# Nanobody substitutions at the PqqD interface

The target, coenzyme PQQ synthesis protein D (PqqD) from Eubacteriales: MAKSKENYLDYVPRHNVNFPWKEVNGRVEVRMENRGAVNRIAQKLFKRPAFSLIELDEFGSFVWKQIDGKRSIYEIGAAVKERFGDRAEPLYERLSGFAKTLHNQRFIVYENKIRKGK

The starting binder, a 124-residue nanobody: QWQLVESGGGLVQAGGSLRLSCTASGRTISTYSMGWYRQTAGNEREWVAYIDEDGSTEYADSVKGRFTISRDNAKNTVYLQMNSLKPEDTAVYYCAARIPIGNGGVFIMRVVSWGQGTPVTVSS

Computed backbone of the complex, before any changes:
């Protein structure tokens, strides 16, 4: 068992319902509505679209599809290792970087950040 | 701020070829991943081909072997050479610029600029 990088691997992610997604030609695409005053200004001044398109690579697409609001990041790692074998390494560094990015972009939320055994 | 302008679309018979161009102004494309996308009526836009800043390419399965994406950073232009065109390739074709977000060996791309599109019609 990995040393606790602790809280993080125990987190249980789920998709943020405010960001629709789909799979296109083997890749996950997440849509993000361009909201807020800065984005509305950009839409008016530069005719930018009302949404941003976020595209994931093969690894990220698989991980995204494993996120179910039920498994922890650690548990998702087992599925990733099974799918990619040694190509997943360094597995938990890649997973933590990816999850941190998704969370910072608000594409995921955590169901239970402190929930673990008693 | 910058703009992408596509050109080269038109009407062509099945089996024919077209070369699309996408020229950027306002910024250089040299540090961006670039892509071509297409959209048919009533459907959502789908990616067709990507080219990264180092020249690495990816293609949708439906166009592999028929389409070639390339870039000329000196002319600030990305191309899509479309050969052996089929009626199913009929769409509005869009150029886009993409940047990575995040780190850690997983690539997440944000599309940050779109062209206005160039229509391609392939008649049977």

The site on the target includes a strand from Leu53 to Leu56 that leads into Asp57, a helical surface bearing Phe59, Arg94, Phe98, Thr101 and Gln105, and a largely basic patch around Lys22, Asn25, Arg27 and Arg31. The nanobody's CDR3 loop lies along the strand and helices, while its framework and CDR2 reach the basic patch and target Glu55. Numbering is sequential along each chain, with no antibody scheme applied.

All structures and binding effects here are computed predictions, and none is an experimental measurement. Each substitution is made in the binder and judged against the working design, the best one so far.

## CDR3 along the target strand

Is the design with F107Y and R110M a gain, a loss or neutral for binding?

Prediction: A large loss. In the starting binder, the backbone of Phe107 hydrogen-bonds to target Asp57, while Arg110 bonds to target Ser52 and rests against Ile54. The variant cannot be placed reliably on the target, so its contacts are unknown and neither substitution can be blamed alone.

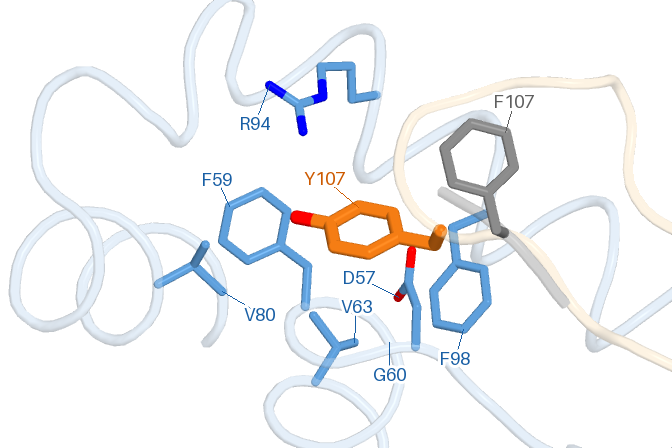
F107Y is shown near target Asp57, Phe59 and Phe98, with the old side chain gray, the new one orange and target residues blue. Dashes in these pictures mark polar contacts in a single prediction; the text goes by what most predictions agree on, which may be fewer bonds.

Does F107P leave the target bound more firmly than the working design does?

Prediction: No, less firmly. Proline meets target Phe59, Gly60 and Phe98, but the binder shifts, and its Ile108 takes over the backbone bonds to target Asp57. Binder Glu44 loses its salt bridge to target Arg31, and binder Trp47 its hydrogen bond to target Val24. Proline's rigidity and lack of a backbone NH may force this shift in the present loop.

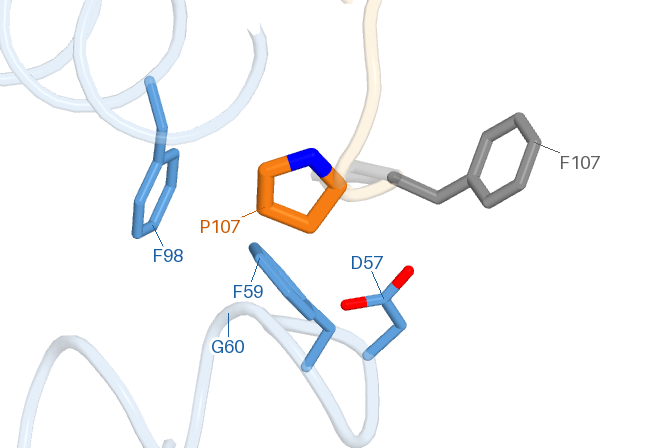
F107P is shown with target Asp57, Phe59, Gly60 and Phe98.

If the working design acquires V106I and R110V, which way does binding move?

Prediction: Most likely far downward. Binder Val106 ordinarily nestles against target Phe59 and Phe98. Isoleucine adds bulk there, while valine at 110 cannot make arginine's hydrogen bond to target Ser52. Either could matter, but no dependable arrangement of the complex emerges to tell them apart.

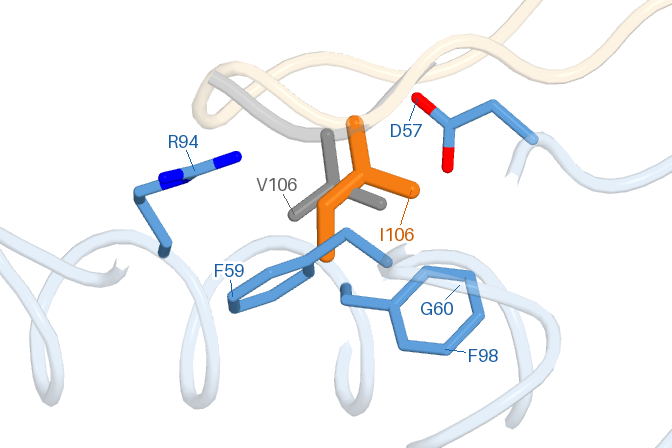
V106I is shown near target Phe59, Arg94 and Phe98.

What do F107A and R110I do to the strength of the complex?

Prediction: Nothing notable, and the pair is not kept. Binder Ala107 retains the backbone bonds to target Asp57, and binder Ile110 lies against target Ser52 and Ile54, although some framework contacts with target Val24 and Asn25 disappear. Neither the aromatic ring at 107 nor the charge at 110 seems essential.

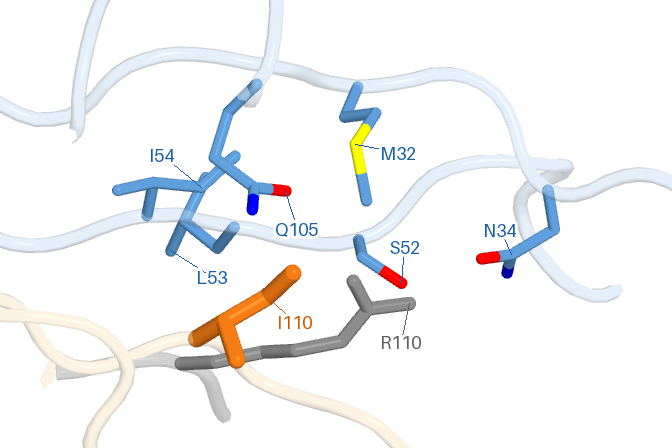
R110I is shown near target Ser52, Leu53 and Ile54.

Does the design with R110Y and V111I count as a gain, a loss or neutral?

Prediction: A large loss. Binder Val111 pairs backbone to backbone with target Leu53 and also leans on it, next to binder Arg110 on target Ile54. An aromatic ring and a larger branched side chain might crowd this pairing, but the variant has no trustworthy modelled position in which to check.

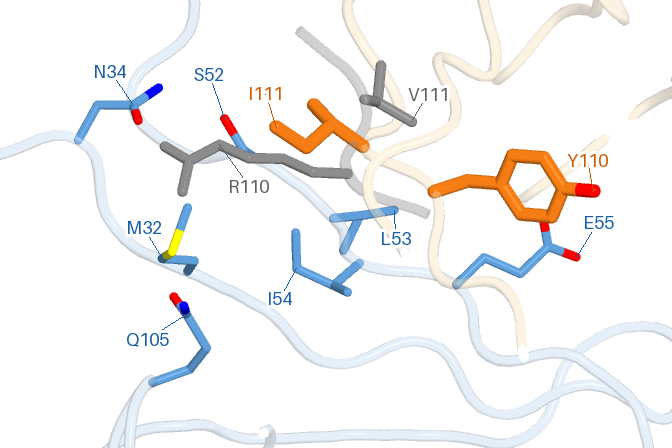
R110Y and V111I are shown along target Ser52, Leu53, Ile54 and Glu55.

## CDR2 and the CDR3 residues near the helices

Is the target held more firmly with E53T than by the working design?

Prediction: Yes, more firmly, and Thr53 joins the working design. Neither glutamate nor threonine at this CDR2 position makes lasting contact with the target, and binder Val106 even loses its contacts with target Phe59 and Phe98. The contacts do not explain the gain.

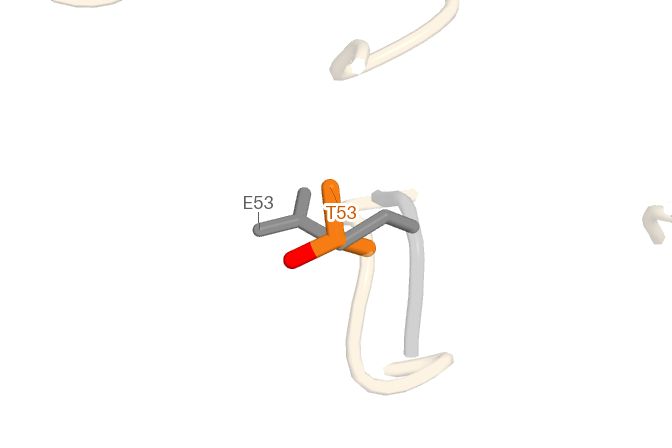
E53T is shown with no target residue close enough to draw.

Suppose the working design takes on I101S and G102Y: where does binding go?

Prediction: Steeply downward, most likely. Binder Ile101 sits against target Ile54 and Gln105, while Gly102 only grazes target Thr101. The variant docks differently: its Ser101 bonds to target Glu55, and its Tyr102 pairs with the backbone of target Glu55 and Asp57 and contacts Leu56, Phe98 and Thr101. These new contacts apparently make a poor replacement for the original arrangement.

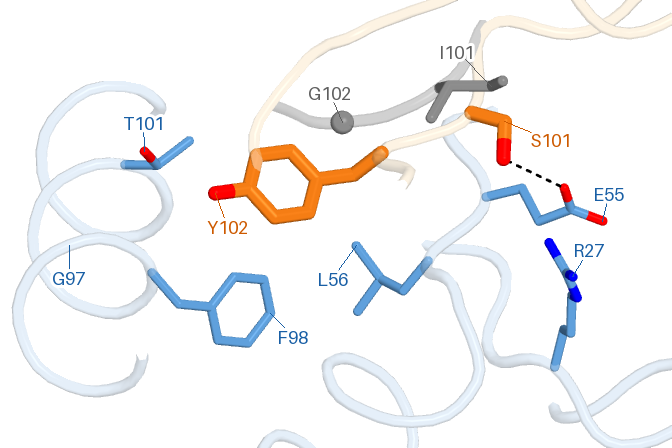
G102Y and I101S are shown near target Glu55, Leu56, Phe98 and Thr101, with the old binder laid onto the new pose.

With Thr53 in the binder, what does F107P do to the strength of the complex?

Prediction: It weakens it greatly. Here binder Phe107 pairs with the backbone of target Asp57 and touches Phe59 and Arg94. Proline again settles against target Phe59, Gly60 and Phe98, passing the Asp57 bonds to binder Ile108. The same framework bonds to target Arg31 and Val24 break, suggesting that a local shift carries across the interface.

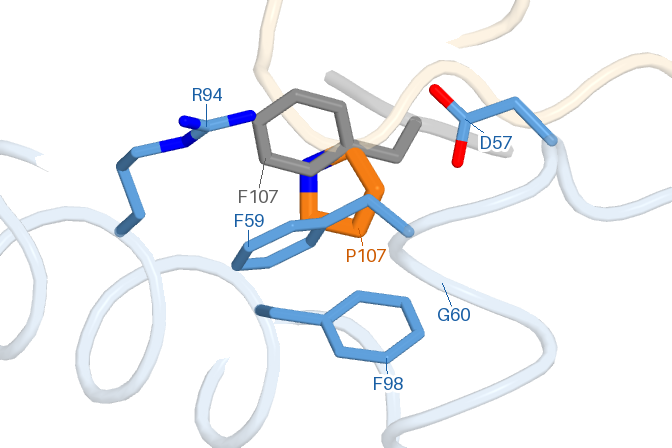
F107P is shown with target Asp57, Phe59, Gly60, Arg94 and Phe98.

How would you label the design with I99E and G104S: gain, loss or neutral?

Prediction: A gain, and both substitutions are carried forward. Binder Ser104 reaches target Gly97, where glycine has no persistent contact. Binder position 99 has no stable target partner before or after, so any effect there is probably indirect. This comparison alone cannot divide the credit.

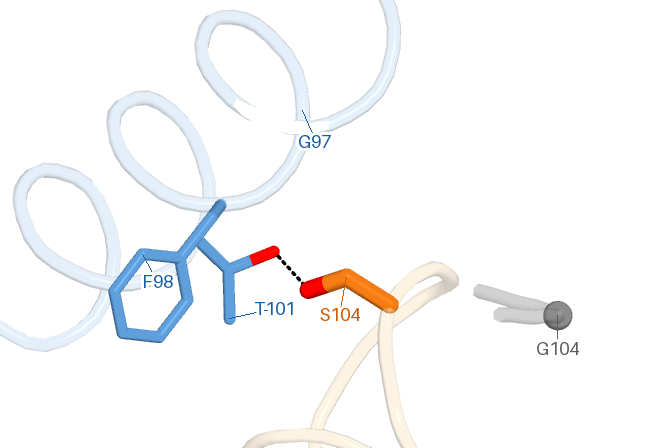
G104S is shown near target Gly97, Phe98 and Thr101, with the old binder laid onto the new pose.

## Around target Glu55

Does Y50K give a firmer hold on the target than the working design has?

Prediction: No, about as firm, so Tyr50 stays. This CDR2 tyrosine lies against target Glu55 and hydrogen-bonds to it, whereas lysine forms a salt bridge. The carboxylate appears to accept either a neutral donor or a positive partner from this position.

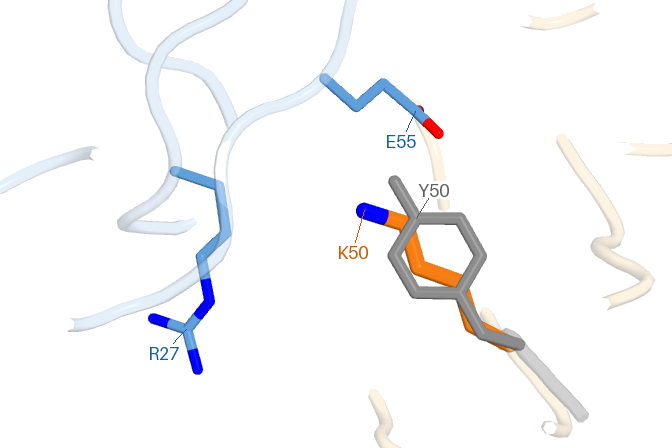
Y50K is shown with target Arg27 and Glu55.

If R98Q enters the working design, in which direction does binding move?

Prediction: Sharply downward, most likely. Binder Arg98, in CDR3, forms a salt bridge with target Glu55, and with glutamine no convincing binding geometry is found. Glutamine is shorter and uncharged, so arginine's reach, its charge or both probably matter.

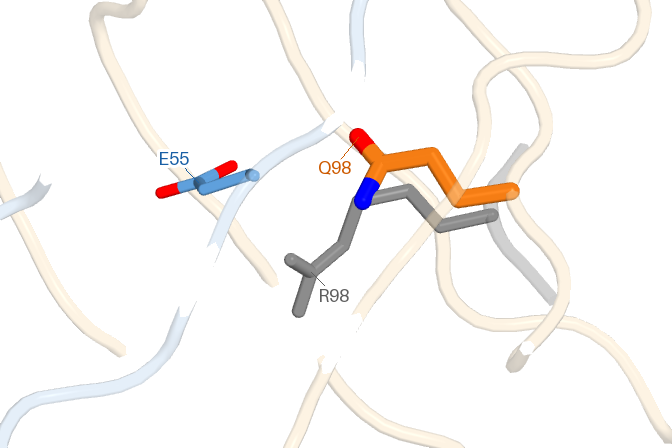
R98Q is shown with target Glu55.

How do I101L and M109G affect the strength of the complex?

Prediction: They weaken it greatly. Binder Ile101 contacts target Ile54 and Gln105, and binder Met109 pairs with the backbone of target Glu55. The variant's placement is too uncertain to assign contacts. Glycine may loosen the paired strand, or leucine may fit less well, but the two effects cannot be separated.

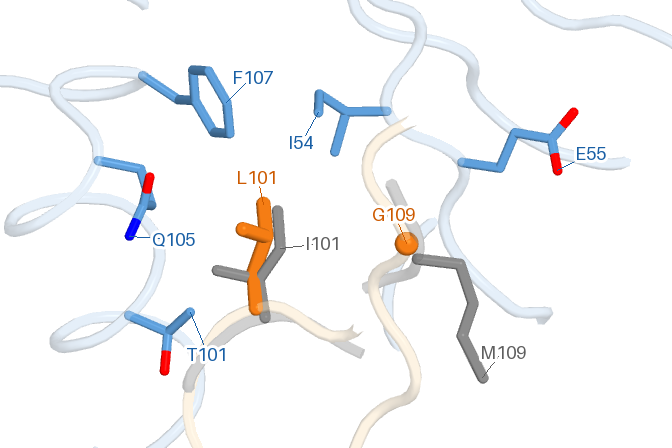
I101L and M109G are shown near target Ile54, Glu55, Thr101 and Gln105.

## The basic patch

Is E58G a gain, a loss or neutral for binding?

Prediction: A large loss. Binder Glu58, in CDR2, forms a salt bridge with target Arg27, and glycine offers no replacement. Binder Tyr50 also lets go of target Glu55, and binder Trp47 loses its bond to target Val24. New framework contacts with target Leu53 and Arg31 do not compensate, which suggests that Glu58 helps seat this whole face.

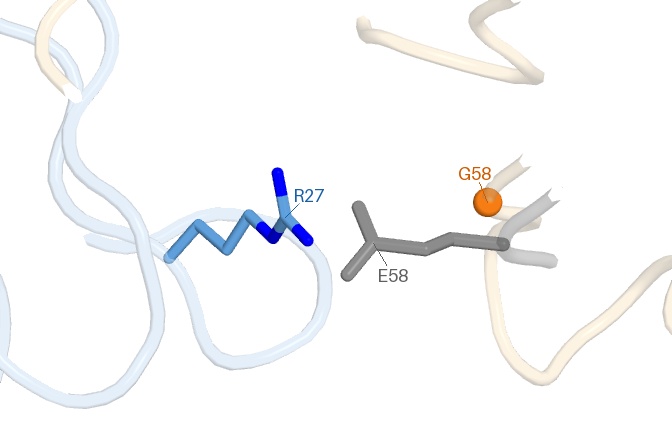
E58G is shown with target Arg27.

## The base and tip of CDR3

Does V112A leave the target more firmly bound than the working design does?

Prediction: No, less firmly. Neither valine nor alanine at this binder position touches the target consistently, so the contacts offer no explanation. Valine favors extended backbones and may support the neighboring stretch of CDR3.

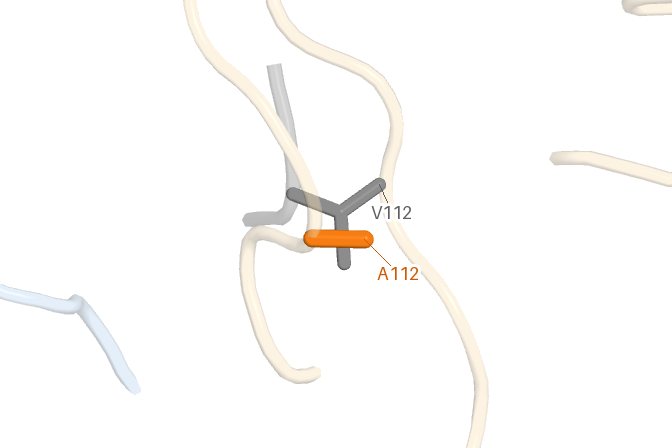
V112A is shown with no target residue near enough to draw.

If the working design acquires S104G and F107P, which way does binding go?

Prediction: Upward, most likely, and both substitutions are kept. Binder Gly104 gives up the contact with target Gly97. Binder Pro107 loses the backbone bond to target Asp57 but stays against that residue, and the framework keeps its bonds to target Arg31 and Val24. These local losses do not explain the gain. However, this design differs from the much poorer one with E53T and F107P only by I99E, so binder Glu99 appears to let the loop accommodate proline.

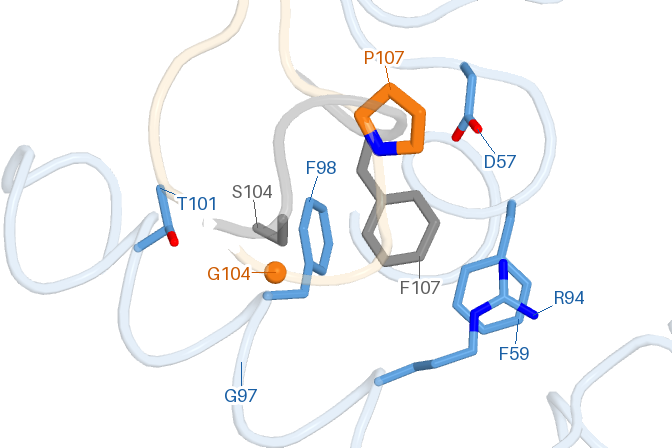
F107P and S104G are shown near target Asp57, Phe59, Arg94 and Gly97.

## What PqqD asks of a binder

The best design overall carries E53T, I99E and F107P, and is predicted to bind far better than the start: QWQLVESGGGLVQAGGSLRLSCTASGRTISTYSMGWYRQTAGNEREWVAYIDTDGSTEYADSVKGRFTISRDNAKNTVYLQMNSLKPEDTAVYYCAAREPIGNGGVPIMRVVSWGQGTPVTVSS

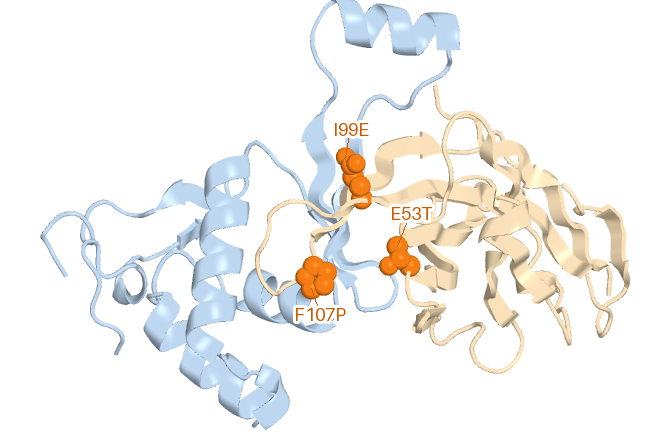
The whole final complex is shown with the target pale blue, the binder pale orange and the side chains that differ from the start as orange spheres.

The predictions favor a CDR3 that runs along the target strand, with binder Met109 and Val111 pairing with the backbone of target Glu55 and Leu53. Hydrophobic side chains accompany that pairing: binder Ile101 on target Ile54, and binder Val106 and Ile108 around target Phe98.

They also favor two charge pairs, binder Arg98 with target Glu55 and binder Glu58 with target Arg27. Binder position 50 can serve target Glu55 with either tyrosine or lysine. Framework Tyr37, Glu44 and Trp47 add modelled contacts, though no substitution tests them. Away from direct contact, the preferred binder residues are Thr53, Glu99 and Val112, and Pro107 is favored only alongside Glu99.

The changes to avoid, by these predictions, are removing either charge pair, trimming binder Val112 to alanine and reshaping CDR3 so that the binder docks differently. Paired substitutions involving binder positions 101, 106, 109 or 111 also fare badly, although the responsible member of each pair remains unknown.